Engineer: What surface does the binder cover on this target, the AbrB/MazE/SpoVT family DNA-binding domain-containing protein from a Candidatus Bathyarchaeota archaeon?

Analyst: It covers a patch of strands and their adjoining loops, along with the target's N-terminus and part of a helix. All the structures and effects on binding here come from computation, and none is measured.

Engineer: The target sequence is: MVNTMDGMTMTINVAKSFLGKNVNLHLKDGSVIVNVRVDKIQKDPSKREIFLKCIPYGQDSFISLPLKRVSWAKMLDINLIQVLDRKSN

The starting binder, a nanobody of 123 residues, is: QLQLVESGGGLVQPGGSLRLSCEASGFIEGFILDGWYRQAPGKQRELVAFIDFAGNTEYADSVKGRFTISRDNAKNTVYLQMNSLRPEDTAIYYCAKVRLLIITPNGSNYDYWGKGTPVTVSS

Here is the predicted structure of the unmutated complex.
Amino acid sequence: MVNTMDGMTMTINVAKSFLGKNVNLHLKDGSVIVNVRVDKIQKDPSKREIFLKCIPYGQDSFISLPLKRVSWAKMLDINLIQVLDRKSN
Amino acid sequence: QLQLVESGGGLVQPGGSLRLSCEASGFIEGFILDGWYRQAPGKQRELVAFIDFAGNTEYADSVKGRFTISRDNAKNTVYLQMNSLRPEDTAIYYCAKVRLLIITPNGSNYDYWGKGTPVTVSS
């Protein structure tokens, strides 16, 4: 993984390739958002900004992340066995 | 309250191997991320590897292919297998756990940390 591209931002076309996928999102500040599904790419017309709407593993709500903060993503091969809910089956 | 205890560190020759263990006493509710960090003298603490609750792993580029993180939930223990050790791997190694889905490069958002186990790679 190359990290020399600190100013590199994920393009919208690359982000589209992750729609419906579970990923680790590597942010430009070096943080990682772990195991979220990329659900939507949404433009905020009031701010001229593109957002990724992502669903964290095991949750049914969205987090909203400006695309400009995302450097790259690692696609996950998720085998989601019964860890999604602390309640019984 | 939860405590983390690392073990398995020590002095080893270049090219050698060590297996670090991080045993947790107690229980944490929720989705848990486990990580190993290291800090060499005069350097900032850096992420070495993490494993999520589903078993997905990531590694720092400097250790990829040489180190393996794993977890045994029945023993409440996280491991770091370190092979092909180099002098630049010399550091204090820390395990950490967090209930959040975000990992920072220096571990600033981790909820629980071990005391560290020193690893020295030297001939």

Numbering runs sequentially along each chain and follows no antibody scheme. Each round edits the parent, the best design so far. What does Y110M, in the binder's CDR3, do?

Analyst: The starting design has no reliable placement on the target, so Y110's contacts are unknown. Predicted binding is far stronger with the edit, and this becomes the parent. M110 makes no lasting contact with the target, so the effect may be indirect, perhaps through the shape of CDR3.

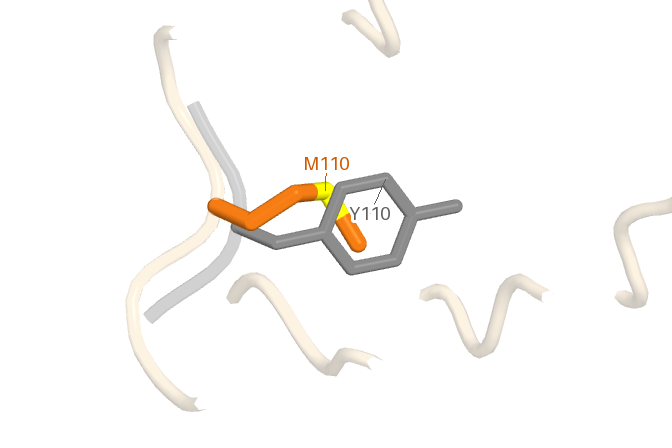
Binder edit Y110M, with the old side chain gray and the new one orange; target residues, blue in close-ups, are too distant to appear here. Here and below, any dashes link polar atoms that lie close in one sampled model; some don't hold up in repeat predictions, and the text doesn't count them.

Engineer: What about L33P+T104I, in CDR1 and CDR3?

Analyst: In the parent, L33 rests against target V34, and T104 grazes target S31. The pair makes predicted binding far weaker, so the parent stays. The binder can no longer be placed with confidence. Proline may distort the backbone beside target V34, but the two edits' effects cannot be separated.

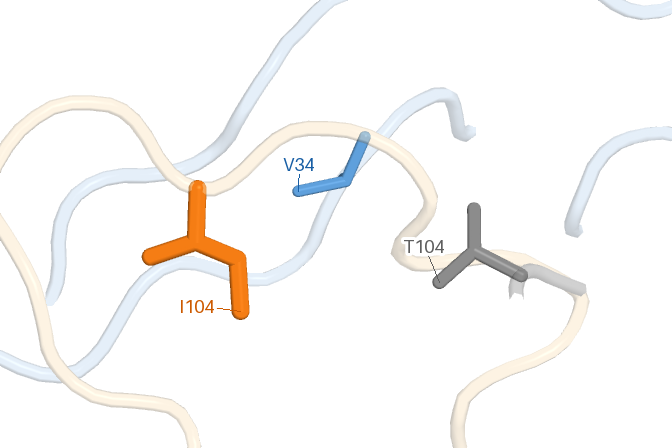
T104I near target V34, with the old binder laid onto the new pose.

Engineer: How does P105N, in CDR3, fare?

Analyst: P105 sits against target G30. Predicted binding is weaker, and the edit is dropped. N105 touches target M1 instead and hydrogen-bonds to its backbone. A bond to a chain end probably does not repay the loss of a rigid ring fitted against a strand.

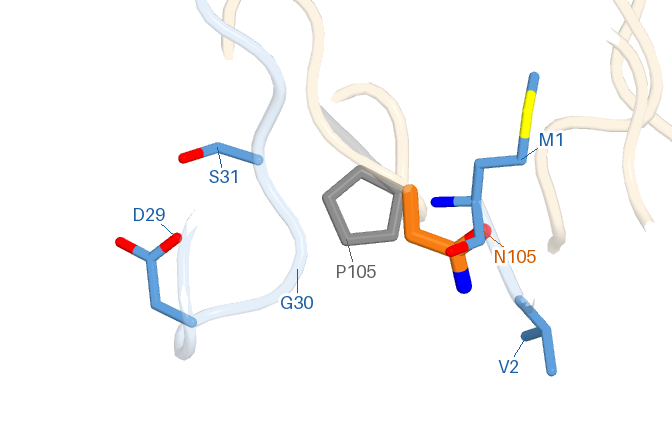
P105N with target M1, V2, D29, G30 and S31.

Engineer: And N56L, in CDR2?

Analyst: N56 lies against target L76. Leucine weakens predicted binding, so asparagine stays. L56 keeps that contact and reaches target I81, while binder E58 gains packing against target N24. These added contacts do not explain the decline.

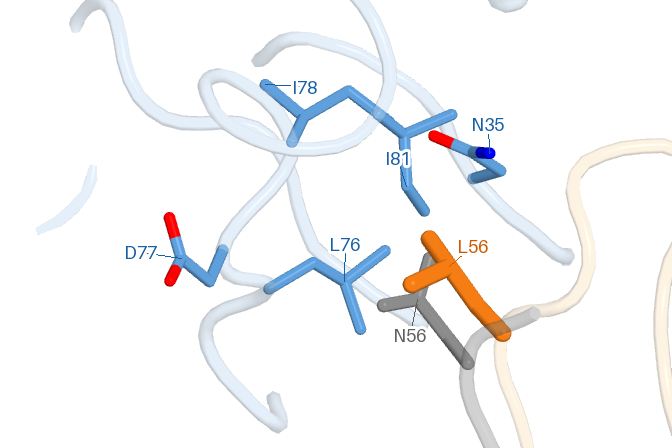
N56L with target N35, L76, D77, I78 and I81.

Engineer: What happens with F50Y, also in CDR2?

Analyst: F50 covers target V32 and V34. Predicted binding is far weaker, and the parent keeps phenylalanine. Y50 hydrogen-bonds to target N24 and still meets V34, but leaves V32. Framework residue D61 also loses contacts with target V2, N3 and T4. The added hydroxyl needs a polar partner, and may draw the ring off its hydrophobic seat to find one.

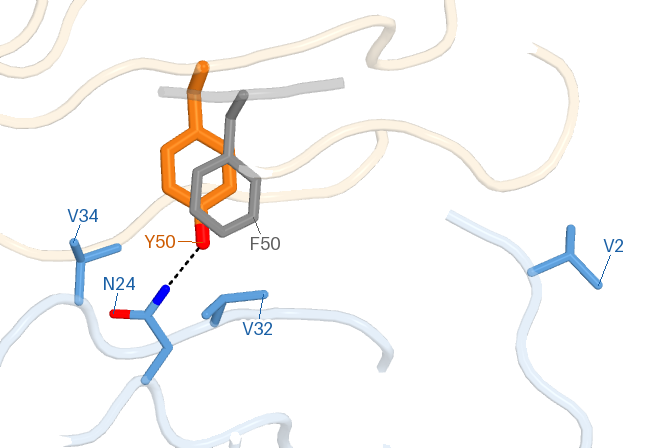
F50Y with target V2, N24, V32 and V34.

Engineer: How about L33I+L101F, in CDR1 and CDR3?

Analyst: L33 touches target V34. L101 lies against target I33 and P56, and its backbone hydrogen-bonds to that of target V34. Together the edits give stronger predicted binding, and both enter the parent. Binder I33 still touches target V34, though binder D52 stops doing so. F101 keeps the backbone bond and meets target P56 and I63. The larger ring may fill that hydrophobic patch better, but neither edit can be credited alone.

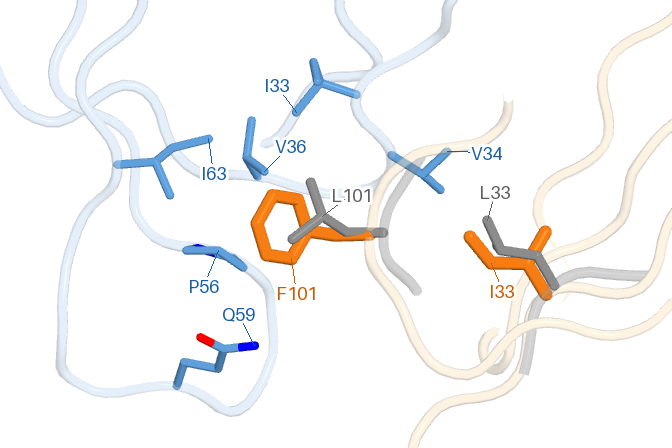
L33I+L101F with target I33, V34, V36, P56, Q59 and I63.

Engineer: What does the neighbouring edit L100G do?

Analyst: L100 has no persistent contact with the target. Predicted binding is stronger with glycine, which is carried forward. G100 has no such contact either, but binder D52 regains its packing against target V34. Removing bulk or freeing the backbone may let nearby residues settle more comfortably.

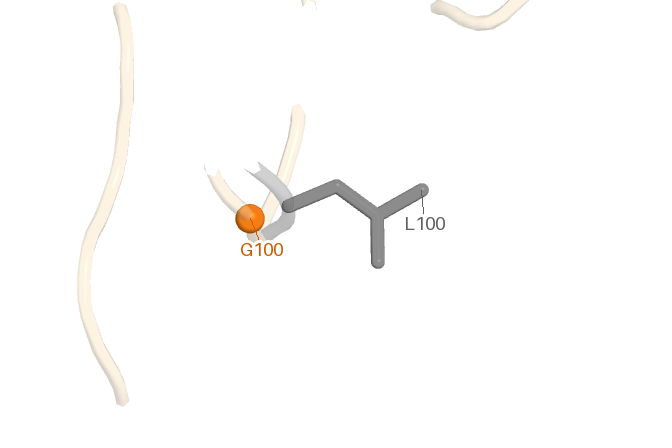
L100G, with no target residue near enough to draw.

Engineer: And A54L, in CDR2?

Analyst: A54 touches L80 in the target's helix. Predicted binding is about the same, and the parent stands. L54 leans on target Y57 instead, apparently trading one hydrophobic contact for another of similar worth.

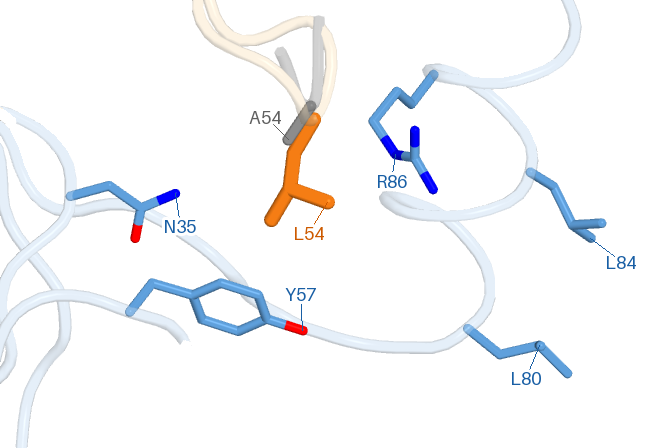
A54L with target N35, Y57, L80, L84 and R86.

Engineer: What comes of I102L, in CDR3?

Analyst: I102 presses against target I33. The edit leaves predicted binding essentially unchanged and is not kept. L102 only brushes target S31, V32 and I33, which suggests that the exact fit of this side chain matters little.

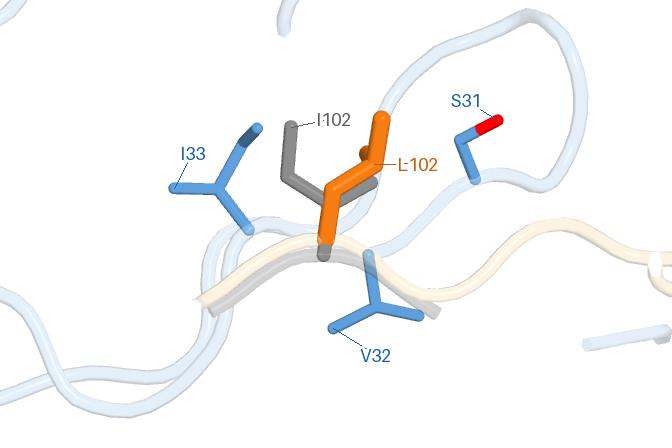
I102L with target S31, V32 and I33.

Engineer: How does F53M, in CDR2, compare?

Analyst: F53 contacts target Y57 and L84. There is little change in predicted binding, so F53 remains. M53 finds no steady partner on the target, implying that the ring's contacts contribute less than their appearance suggests.

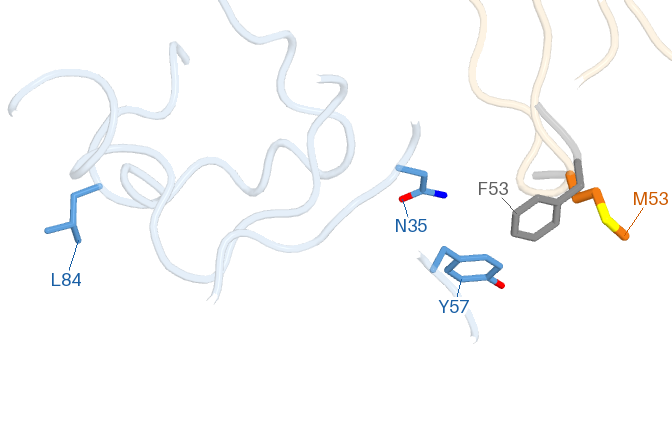
F53M with target N35, Y57 and L84.

Engineer: What about E58Y, further along CDR2?

Analyst: E58 lies against target M1, H26 and K74, and hydrogen-bonds to N24 and H26. Predicted binding comes out weaker, and the edit is set aside. Y58 retains only packing against target H26. Binder L47 and F50 lose target M1, and binder D61 loses its backbone bond to target V2. This polar site probably suits a carboxylate, which can accept hydrogen bonds from several directions, better than a bulky ring.

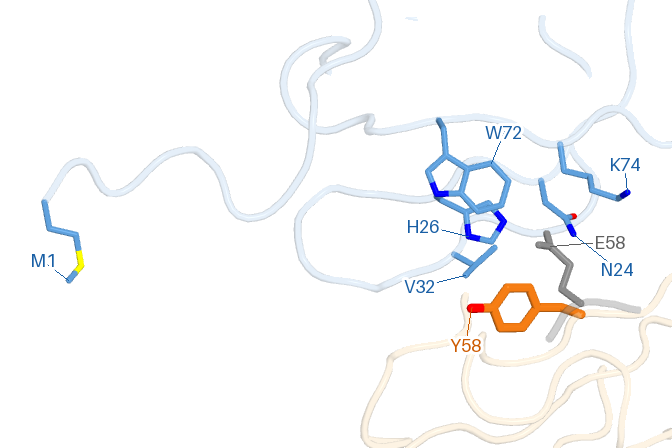
E58Y with target M1, N24, H26, V32, W72 and K74.

Engineer: Back at binder position 56, what does N56Y do?

Analyst: The parent's N56 touches target L76. Predicted binding holds level, and the parent is unchanged. Y56 spreads across target L76, D77 and L80. As with leucine, more contact brings no predicted gain, though the contacts leave it unclear why tyrosine is the better tolerated.

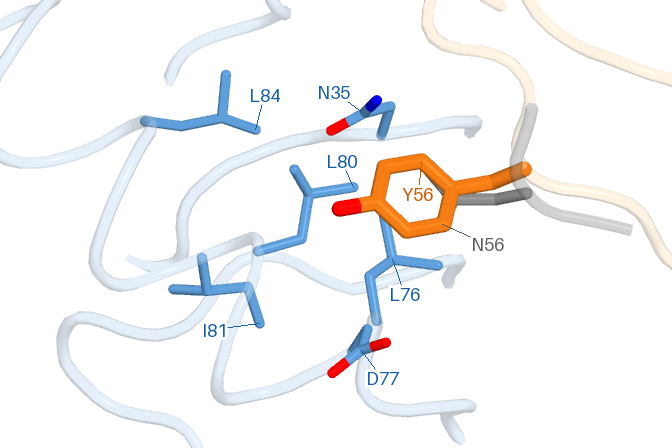
N56Y with target N35, L76, D77, L80, I81 and L84.

Engineer: And Y59Q, in the same CDR?

Analyst: Y59 just skims target M1. Predicted binding is much the same, and the edit is not adopted. Q59 makes no lasting contact, and binder D61 loses contacts with target V2, N3 and T4. Those seem dispensable, so their loss alone is unlikely to explain the F50Y or E58Y results.

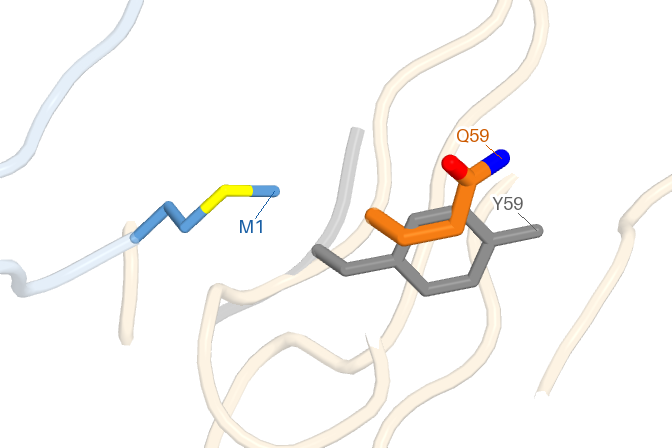
Y59Q with target M1.

Engineer: What does reversing a charge in CDR1 with E29R do?

Analyst: E29 does not steadily engage the target. Predicted binding hardly moves, so glutamate stays. R29 does not engage it either, which probably explains why either charge serves.

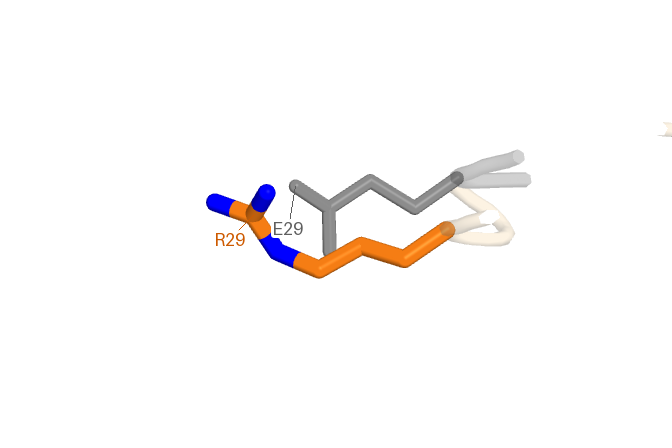
E29R, with no target residue close enough to show.

Engineer: How does G55D+Y59Q, in CDR2, turn out?

Analyst: G55 has no regular partner on the target, and Y59 lightly touches target M1. The pair is about even with the parent in predicted binding, and neither edit is kept. D55 also lacks a partner, while Q59 grazes target M1. Both positions appear peripheral.

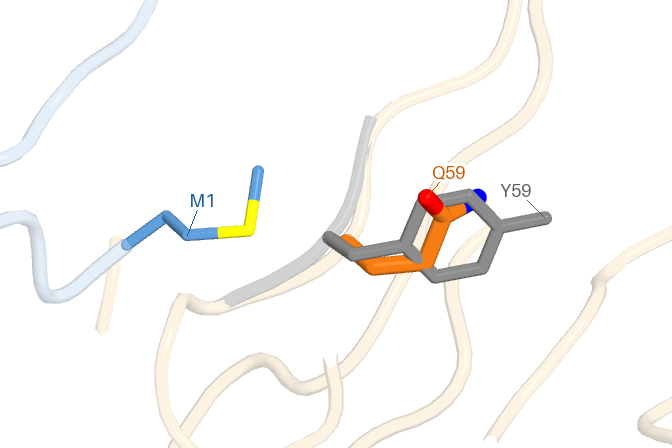
Y59Q, from G55D+Y59Q, with target M1.

Engineer: What about F101Y, in CDR3?

Analyst: F101 rests on target P56 and I63, with its backbone bonded to target V34. Predicted binding is similar with tyrosine, and phenylalanine stays. Y101 preserves all those contacts. This site seems to have room for a hydroxyl, unlike the one under binder F50.

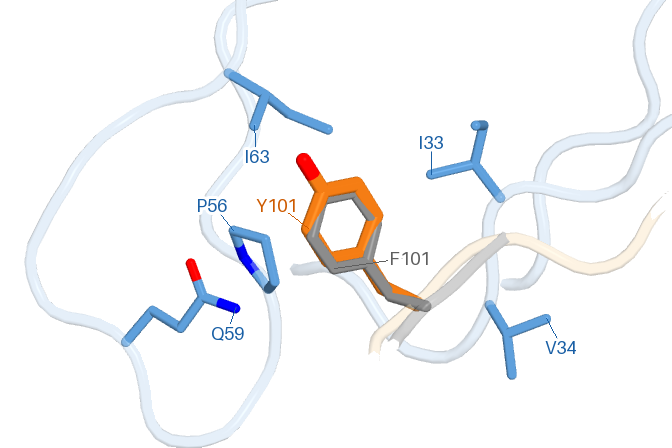
F101Y with target I33, V34, P56, Q59 and I63.

Engineer: And F101D?

Analyst: It replaces the same ring, against target P56 and I63 and beside the backbone bond to V34. Aspartate gives weaker predicted binding and is dropped. D101 keeps the bond and the contact with target P56, but loses I63. A short, charged side chain probably suits this hydrophobic patch less well than leucine or either aromatic ring.

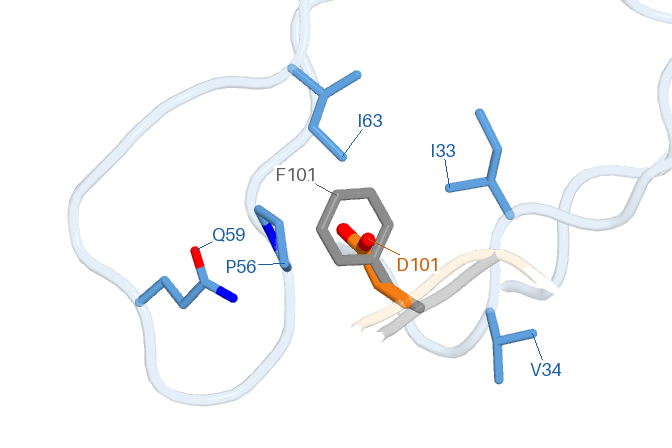
F101D with target I33, V34, P56, Q59 and I63.

Engineer: What happens with D52S, in CDR2?

Analyst: D52 sits against target V34 and hydrogen-bonds to target N35. Predicted binding stays about where it is, as does the parent. S52 loses the bond and only brushes target V34, while binder I102 loses its packing on target I33. These contacts appear to count for little, which also cautions against crediting D52 for the gain with L100G.

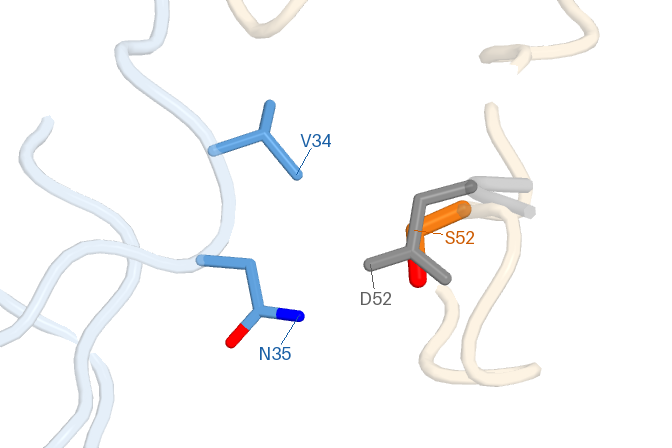
D52S with target V34 and N35.

Engineer: Which design ranks best overall?

Analyst: The one carrying L33I+L100G+L101F+Y110M. Its predicted binding is far stronger than the starting design's, and its interface is confidently modelled. Its sequence is: QLQLVESGGGLVQPGGSLRLSCEASGFIEGFIIDGWYRQAPGKQRELVAFIDFAGNTEYADSVKGRFTISRDNAKNTVYLQMNSLRPEDTAIYYCAKVRGFIITPNGSNMDYWGKGTPVTVSS

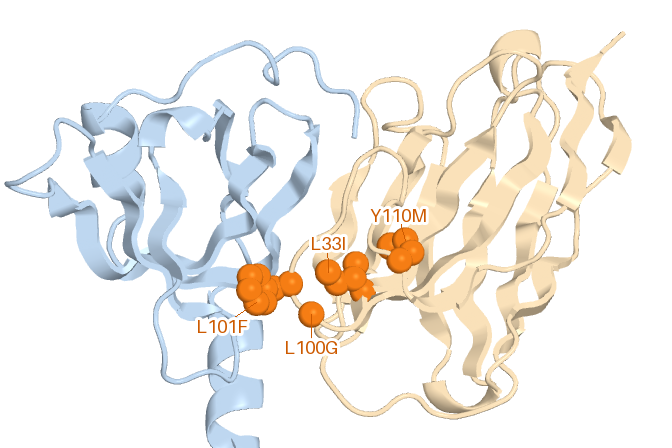
The whole final complex, with the target pale blue, the binder pale orange and side chains that differ from the start as orange spheres.

Engineer: So what does this target want from a binder?

Analyst: The predictions favor a CDR3 that pairs with a target strand, with the backbones of binder F101 and I103 bonded to target V34 and V32. Around that pairing they favor hydrophobic cover: phenylalanine at binder position 50 over those valines, an aliphatic residue at 33 against target V34, phenylalanine or tyrosine at 101 against target P56 and I63, and proline at 105 against target G30. The polar site at target N24 and H26 is better served by glutamate than tyrosine at binder position 58. Glycine at 100 and methionine at 110 are also favored, although neither binder residue steadily touches the target.

Binder positions 29, 52, 53, 54, 55, 59 and 102 tolerate the edits tried, with no predicted gain. The predictions argue against tyrosine at 50 or 58, leucine at 56, aspartate at 101, asparagine at 105, and the pair L33P+T104I. In particular, they favor keeping the packing along the target strand over trading it for a new hydrogen bond.